Designing a minibinder against a pyridoxamine 5'-phosphate oxidase family protein

The surface covered by the binder combined strands, helices and loops, with an aromatic patch and several lysine and arginine side chains. It belonged to a pyridoxamine 5'-phosphate oxidase family protein from Eubacteriales.

Target sequence: MIEIDYDNTKIEFIQYLNNQNNIVLSTCSNNKVTSRTMCFVSDGFVLYLLTGKRSNKCKQIEKNENVSLCVENMQIEGKAKIIGSPMEDKNIEVSKIFRNKHKGYFERFAHFKVATFIEVKCDYLKQWKIANDKDYFYCIDVGKERATKHT

Starting binder, a helical design of 68 residues: MTVLEQIMELFGLKTEEEAEAKLEEAKQVFAEDQDLENLKKYSEEDFLFHYVELKIQKYGKSFKELLQ

Here is the predicted structure of the unmutated complex.
Amino acid sequence: MIEIDYDNTKIEFIQYLNNQNNIVLSTCSNNKVTSRTMCFVSDGFVLYLLTGKRSNKCKQIEKNENVSLCVENMQIEGKAKIIGSPMEDKNIEVSKIFRNKHKGYFERFAHFKVATFIEVKCDYLKQWKIANDKDYFYCIDVGKERATKHT
Amino acid sequence: MTVLEQIMELFGLKTEEEAEAKLEEAKQVFAEDQDLENLKKYSEEDFLFHYVELKIQKYGKSFKELLQ
């Protein structure tokens, strides 16, 4: 394990997330884990997803904030929070970001009475890298602002 | 736009009977995925939103075009 430059690694991870449209969200409560693919946006290491507030995933998050996410070779651990309707004033900036990337999806569902954003604050991110003759992965610890390379 | 009208648009359905059958399917999928025995507290918005989330991957590019 080797410490690497945090700021450069953060920029690369954020750019990678910005280029993704969908992510798998895993939620857990009462020893039951469920997962599904969702549309998402990222703002730095904060992710936002749009769903129905009475869904099982939201019930699980209300009981257990700890979530896992996966997109291609990137794995994420973080804490989720139900932050309310896209139509609420407090969510106007999140709505702008989400609408910009998922215009049709947002316009169709954001006004549903059951609609809510899920906010995920990332704690740890890992991305596997493949070079011609080696495998390695980078890790980011967001709270410590630390990046590491693992072989 | 009503939930039935949205279903007709999203799934290319021509009649309200077809849309009602699709909504009933969405309702059953919601109940099965959530292990619920009583759906009285849930709305047609709950059923449609959940159904679309499950179908995003399956309908790919064409579904994306409808959502843009």
């Amino acid at each position: 394990m080797i410490e690497i430059d945090y700021d450069n690694t953060k920029i690369e991870f954020i750019q990678y997330l910005n280029n993704q449209n969908n992510i798998v969200l895993s939620t857990c409560s009462n020893n039951k884990v469920t997962s599904r693919t969702m549309c998402f946006v990222s703002d730095g290491f904060v992710l936002y997803l749009l769903t129905g507030k009475r869904s099982n995933k939201c019930k699980q998050i209300e009981k257990n904030e700890n979530v896992s996410l996966c997109v291609e070779n990137m794995q994420i651990e973080g804490k989720a929070k139900i932050i309310g309707s896209p139509m609420e004033d407090k969510n106007i900036e999140v709505s702008k970001i989400f609408r910009n990337k998922h215009k049709g999806y947002f316009e169709r569902f954001a006004h549903f009475k059951v609609a809510t954003f899920i906010e995920v604050k990332c704690d740890y991110l890992k991305q596997w890298k493949i070079a011609n003759d080696k495998d390695y992965f980078y890790c980011i610890d967001v709270g410590k602002e630390r990046a590491t390379k693992h072989t | 736009m009503t939930v039935l009208e949205q279903i007709m648009e999203l799934f290319g359905l021509k009649t309200e009977e077809e849309a009602e059958a699709k909504l009933e399917e969405a309702k059953q999928v919601f109940a099965e995925d959530q292990d619920l025995e009583n759906l009285k507290k849930y709305s047609e918005e709950d059923f449609l939103f959940h159904y679309v989330e499950l179908k995003i991957q399956k309908y790919g590019k064409s579904f994306k075009e409808l959502l843009q």

All structures and binding outcomes here were computed rather than measured. A script chose the edits, applying each candidate's pair to the running best. Edited residues always belong to the binder, and target residues are identified as such.

1. Our calculations indicated that Tyr42Trp with Asp46Gly strongly disfavored complex formation. The binder's loop residue Tyr42 had rested against target Arg54 and hydrogen-bonded to target Lys59, while Asp46 in helix 3 had formed a salt bridge with that arginine and touched target Val114. The candidate could not be placed reliably, perhaps because both edits disturbed the hold on the arginine. The starting design remained the running best.

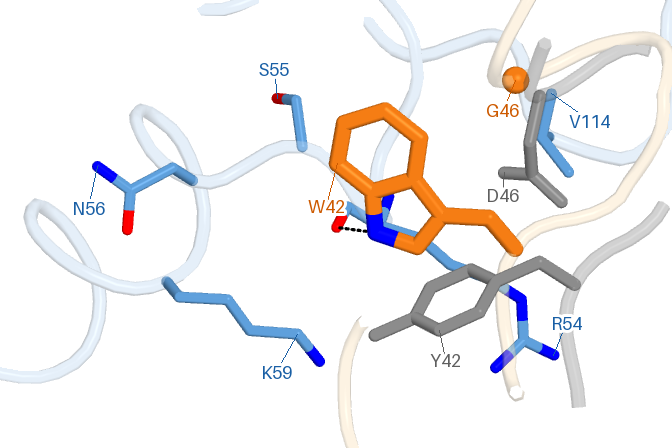
Tyr42Trp and Asp46Gly near target Arg54, Lys59 and Val114, with old side chains gray, new ones orange and target residues blue. Here and below, any dashes link polar atoms that lie close in one sampled model; the text counts only contacts that most of the models share.

2. The Ser62Thr and Lys64Glu candidate was predicted to bind better than the running best. Neither original residue had made a lasting contact. Now Thr62, in a loop, leaned on target Asn21, and Glu64 in helix 4 hydrogen-bonded to the backbone of target Gly104. Threonine's extra methyl group and glutamate's ability to accept hydrogen bonds may each have helped. Both edits were carried forward.

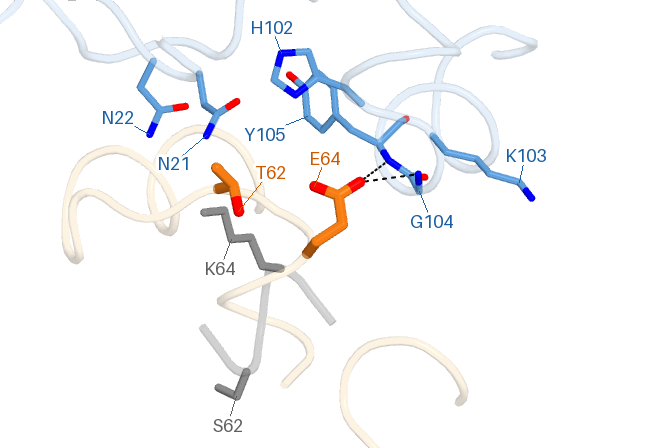
Ser62Thr and Lys64Glu with target Asn21, Asn22, Gly104 and Tyr105.

3. In our computational screen, Glu45Arg with Glu53Arg was predicted to weaken binding greatly. In helix 3, Glu45 had lain against target Phe112 and Val114 and hydrogen-bonded to the backbone of target Lys113. Binder Glu53 had hydrogen-bonded to target Thr51 and paired with target Lys57. Reversing both charges on a basic surface probably introduced repulsion. No trustworthy complex emerged, and the edits were dropped.

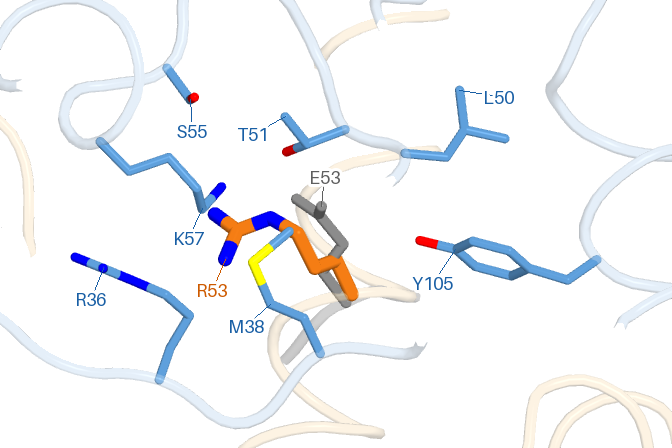
Glu53Arg overlaid on the earlier pose, near target Arg36, Thr51 and Lys57.

4. The Tyr42Met and Glu53Asp candidate gave a large predicted loss of affinity and was discarded. Its position on the target was uncertain. Methionine lacks the hydroxyl that tyrosine could offer target Lys59, while aspartate keeps the negative charge but may have been too short to reach target Thr51 and Lys57.

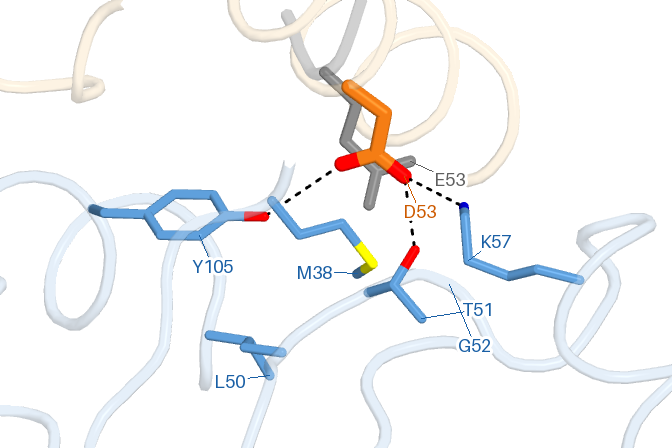
Glu53Asp beside target Thr51, Lys57 and Tyr105.

5. Following Gln34Phe and Thr62Lys, the modelled complex showed severely impaired binding. Gln34 in helix 2 had nestled against target Asn56 and hydrogen-bonded with it, and binder Thr62 had touched target Asn21. Neither replacement held a stable contact. A new backbone hydrogen bond between binder Asp33 and target Asn56 apparently could not compensate, and the running best stood.

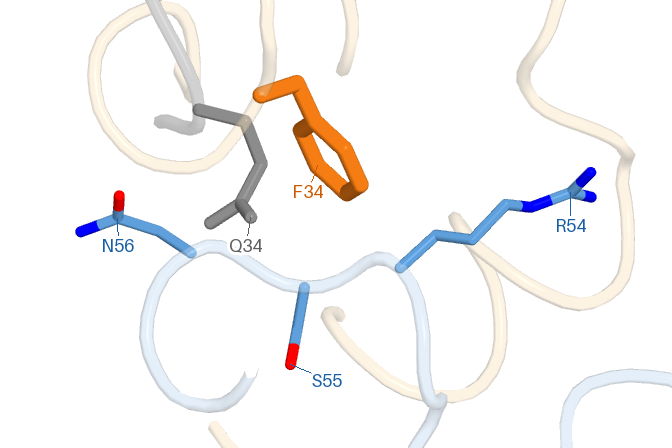
Gln34Phe near target Arg54, Ser55 and Asn56.

6. Consider Gln34Leu with Gly60Lys: predicted affinity fell far below that of the running best. Leu34 kept only its main-chain hydrogen bond to target Asn56, while the loop residue Lys60 gained a bond to target Thr37. Binder Tyr42 also lost its bond to target Lys59. Removing glutamine's polar tip or adding positive charge could have been responsible, and neither edit was kept.

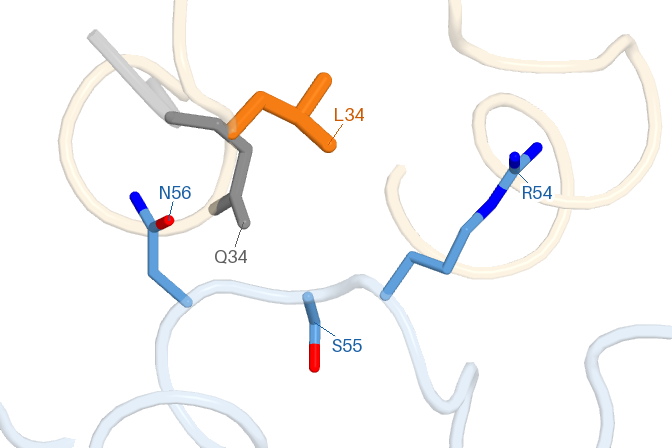
Gln34Leu near target Arg54, Ser55 and Asn56.

7. Our calculations indicated that Leu36Val with Phe49Met favored complex formation, and both were carried forward. The loop residue Leu36 had only grazed target Lys59, and valine found no regular partner. In helix 3, Met49 retained phenylalanine's contacts with target Leu50, Thr51, Phe109, Phe112 and Ala115, but gave up target Gly52 and Tyr105. A flexible chain may have fitted this largely hydrophobic pocket more comfortably, although the contacts alone did not explain the gain.

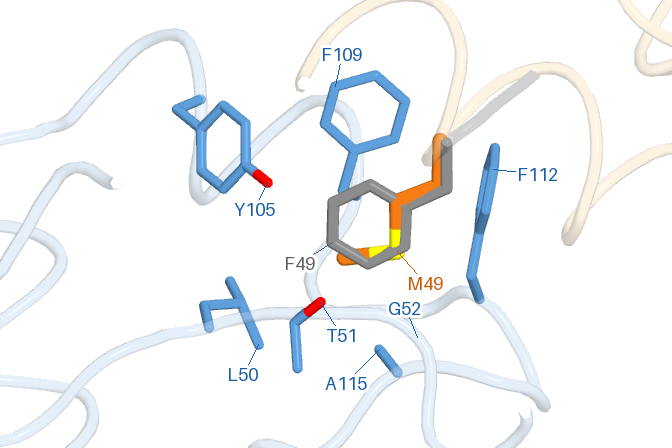
Phe49Met among target Leu50, Thr51, Phe109, Phe112 and Ala115.

8. The Leu10Ile and Gly60Asp candidate was computed to be a better binder than the running best. Leu10 in helix 1 had by then only brushed target Arg108, whereas isoleucine settled against it. Asp60 turned glycine's marginal contact with target Asn22 into a hydrogen bond, and its charge plausibly suited the basic surface. Either edit could have supplied the benefit, and both were kept.

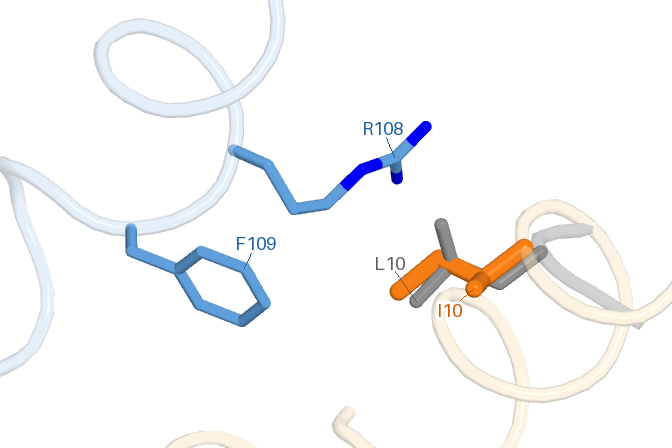
Leu10Ile beside target Arg108 and Phe109.

9. In our screen, Met49Glu with Glu53Phe was predicted to weaken binding sharply. The binder shifted: Phe53 occupied the pocket that had held Met49, while Glu49 hydrogen-bonded to the backbone of target Lys113 and Val114. The salt bridge to target Lys57 disappeared, as did binder Gln34's hydrogen bonds with target Asn56. The pocket seemed to draw in a hydrophobic side chain even at the expense of the surrounding polar contacts. The candidate was rejected.

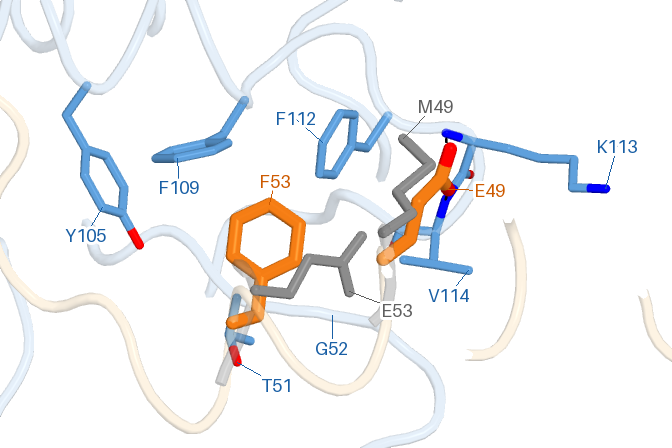
Met49Glu and Glu53Phe near target Tyr105, Phe109, Phe112 and Val114, with the old binder overlaid on the new pose.

10. The Glu9Gln and Gln34Glu candidate gave a predicted loss of affinity and was set aside. In helix 1, Gln9 reduced a salt bridge with target Arg108 to a hydrogen bond. Glu34 preserved the interactions with target Asn56 and also touched target Ser55. The missing charge pair therefore looked the likelier cause, though the edits were not separated.

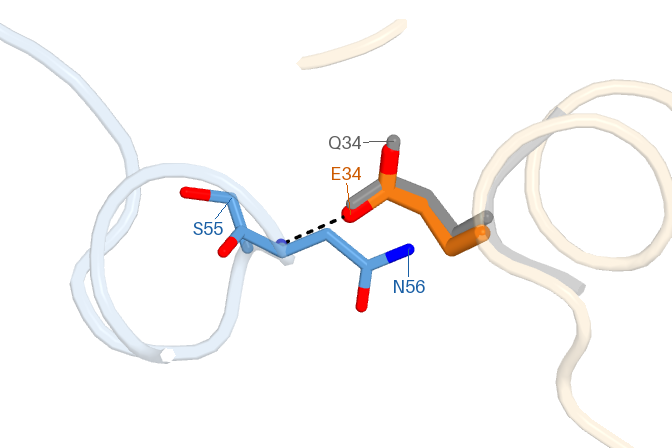
Gln34Glu beside target Ser55 and Asn56.

11. Following Gln34Glu and Lys55Leu, the complex showed essentially unchanged predicted binding, so the running best stayed. Glu34 still lay against target Asn56 and hydrogen-bonded to its backbone, while position 55 in helix 3 had no persistent target contact before or after. Unless leucine masked a cost, glutamate was tolerated at position 34, which added to the suspicion that Glu9Gln had hurt the previous candidate.

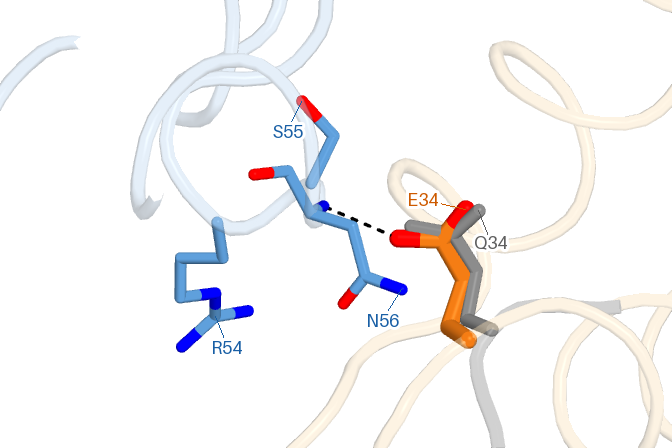
Gln34Glu with target Arg54, Ser55 and Asn56.

12. Consider Glu45Arg with Phe63Met: computed affinity was greatly lowered, and both were dropped. Arg45 still touched target Phe112 but lost target Val114 and the backbone bond to target Lys113, which arginine's side chain is ill suited to accept. Phe63 in helix 4 had covered target Gly104, Tyr105, Arg108 and Phe109, whereas methionine reached only the arginine. Binder Glu9 also lost its salt bridge, so the damage may have had several sources.

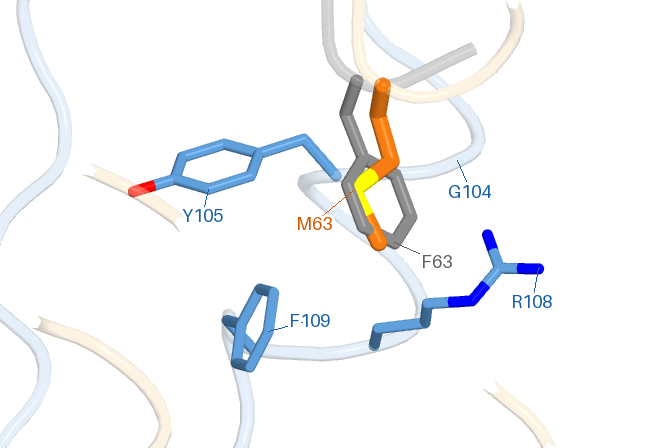
Phe63Met near target Gly104, Tyr105, Arg108 and Phe109.

13. Our calculations indicated that Lys41Arg with Phe63Tyr was about neutral toward complex formation. Loop position 41 bonded to target Arg54 through its main chain in both designs, so its side chain probably mattered little. Tyr63 kept most of the ring's packing, losing target Phe109 but gaining a hydrogen bond to target Arg108, possibly an even trade. The running best was retained.

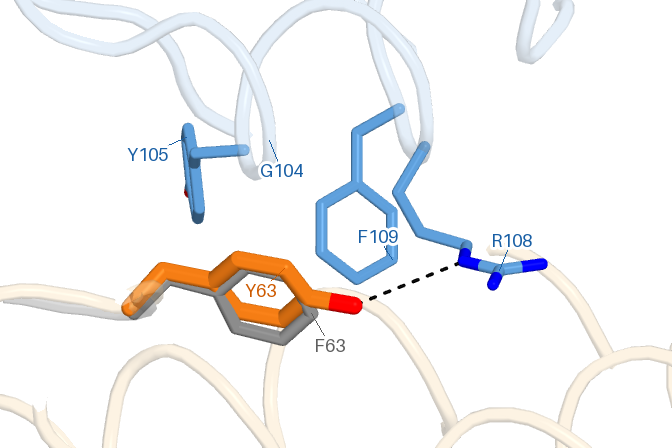
Phe63Tyr near target Gly104, Tyr105, Arg108 and Phe109.

14. The Ser43Gln and Glu53Leu candidate was predicted to be a far worse binder than the running best. The loop residue Ser43 had only skimmed target Arg54 and Val114. Leu53 seemed the likelier culprit, since it could reproduce neither the hydrogen bond to target Thr51 nor the salt bridge to target Lys57. The model found no dependable arrangement, and the pair was abandoned.

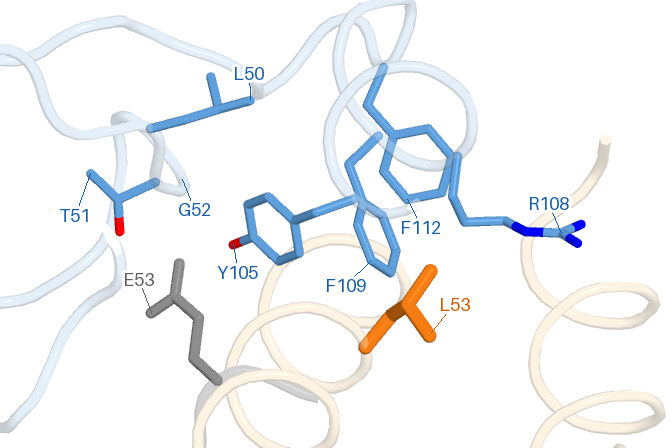
Glu53Leu overlaid on the earlier pose, near target Leu50, Thr51 and Tyr105.

15. In our screen, Gln34Arg with Ser43Val was predicted to weaken binding severely, and neither edit was adopted. The placement was too uncertain to assign new contacts. Arginine may have been too long or too positive for glutamine's site at target Asn56. Valine might also have disturbed the binder loop leading into helix 3, even though serine had scarcely met the target.

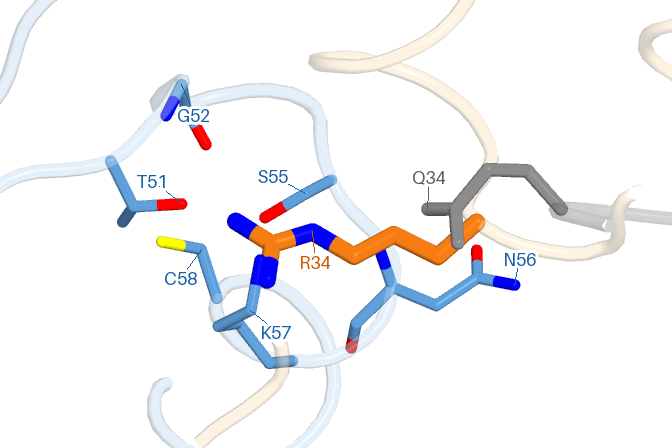
Gln34Arg overlaid on the earlier pose, near target Ser55, Asn56 and Lys57.

16. The Ile10Met and Gln57Asp candidate gave a predicted affinity loss and was not kept. Met10 reached target Phe109 as well as Arg108. However, Gln57 in helix 3 had lain along target Arg36 and Thr37, and the shorter aspartate hardly reached target Asn22 and Thr37. Binder Thr62 and Glu64 lost contacts too, suggesting that this edge of the interface had loosened.

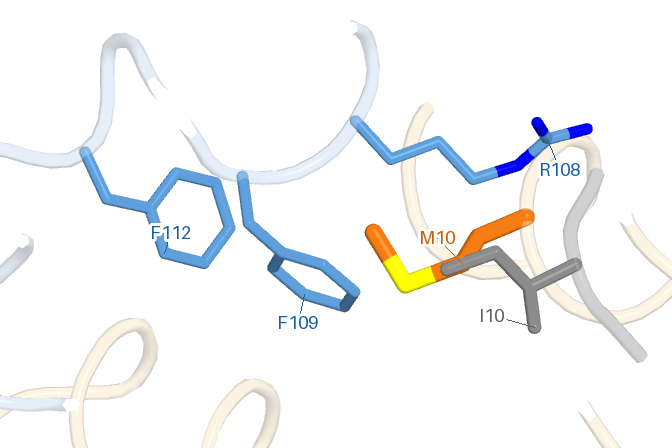
Ile10Met beside target Arg108, Phe109 and Phe112.

17. Following Leu48Arg and Lys61Leu, predicted binding was badly impaired, with no convincing placement of the binder. Leu48 in helix 3 had rested on target Phe109 and Phe112, where a positive charge near target Arg108 was probably unwelcome. The loop residue Lys61 had bonded to target Asn22 through its main chain, which leucine could in principle also do. The running best was unchanged.

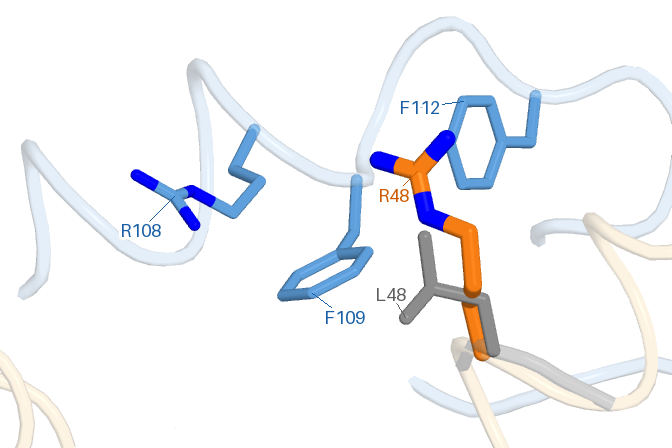
Leu48Arg near target Arg108, Phe109 and Phe112.

The overall best was candidate 8, predicted to bind far better than the starting design. It carried Leu10Ile, Leu36Val, Phe49Met, Gly60Asp, Ser62Thr and Lys64Glu, and its interface was modelled with confidence.

Final sequence: MTVLEQIMEIFGLKTEEEAEAKLEEAKQVFAEDQDVENLKKYSEEDFLMHYVELKIQKYDKTFEELLQ

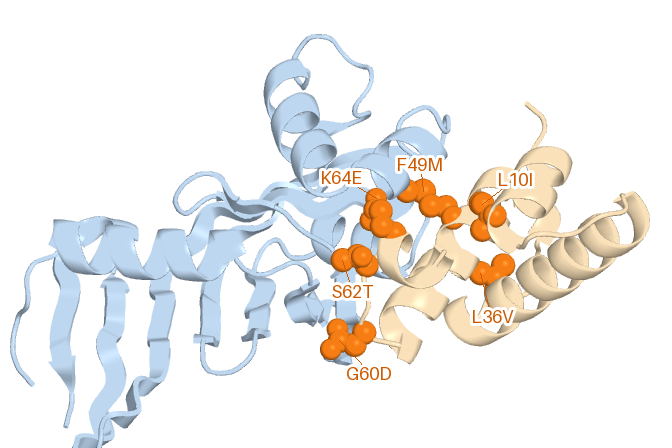
The whole final complex, with the target pale blue, the binder pale orange and side chains that differ from the start as orange spheres.

The predictions favored a hydrophobic center surrounded by acidic and polar residues, although paired edits left each position's role an inference. At the center, binder Met49 filled the pocket by target Leu50 and Ala115. Binder Leu48, Val52, Ile56 and an aromatic ring at position 63 covered the patch formed by target Tyr105, Phe109 and Phe112, with binder Ile10 against target Arg108.

Around that center, the favored design paired binder Glu9, Asp46 and Glu53 with target Arg108, Arg54 and Lys57, respectively, and offered binder Glu45 and Glu64 to the target backbone. It also had tyrosine at position 42, glutamine at 34 (where glutamate appeared tolerable), and small polar residues at 60 and 62 facing target Asn22 and Asn21. The predictions argued against replacing binder Glu53 or Tyr42, removing the charge at 9 or 46, shortening the side chain at 57, and placing arginine at 45, hydrophobic or basic residues at 34, or charged ones at 48 or 49.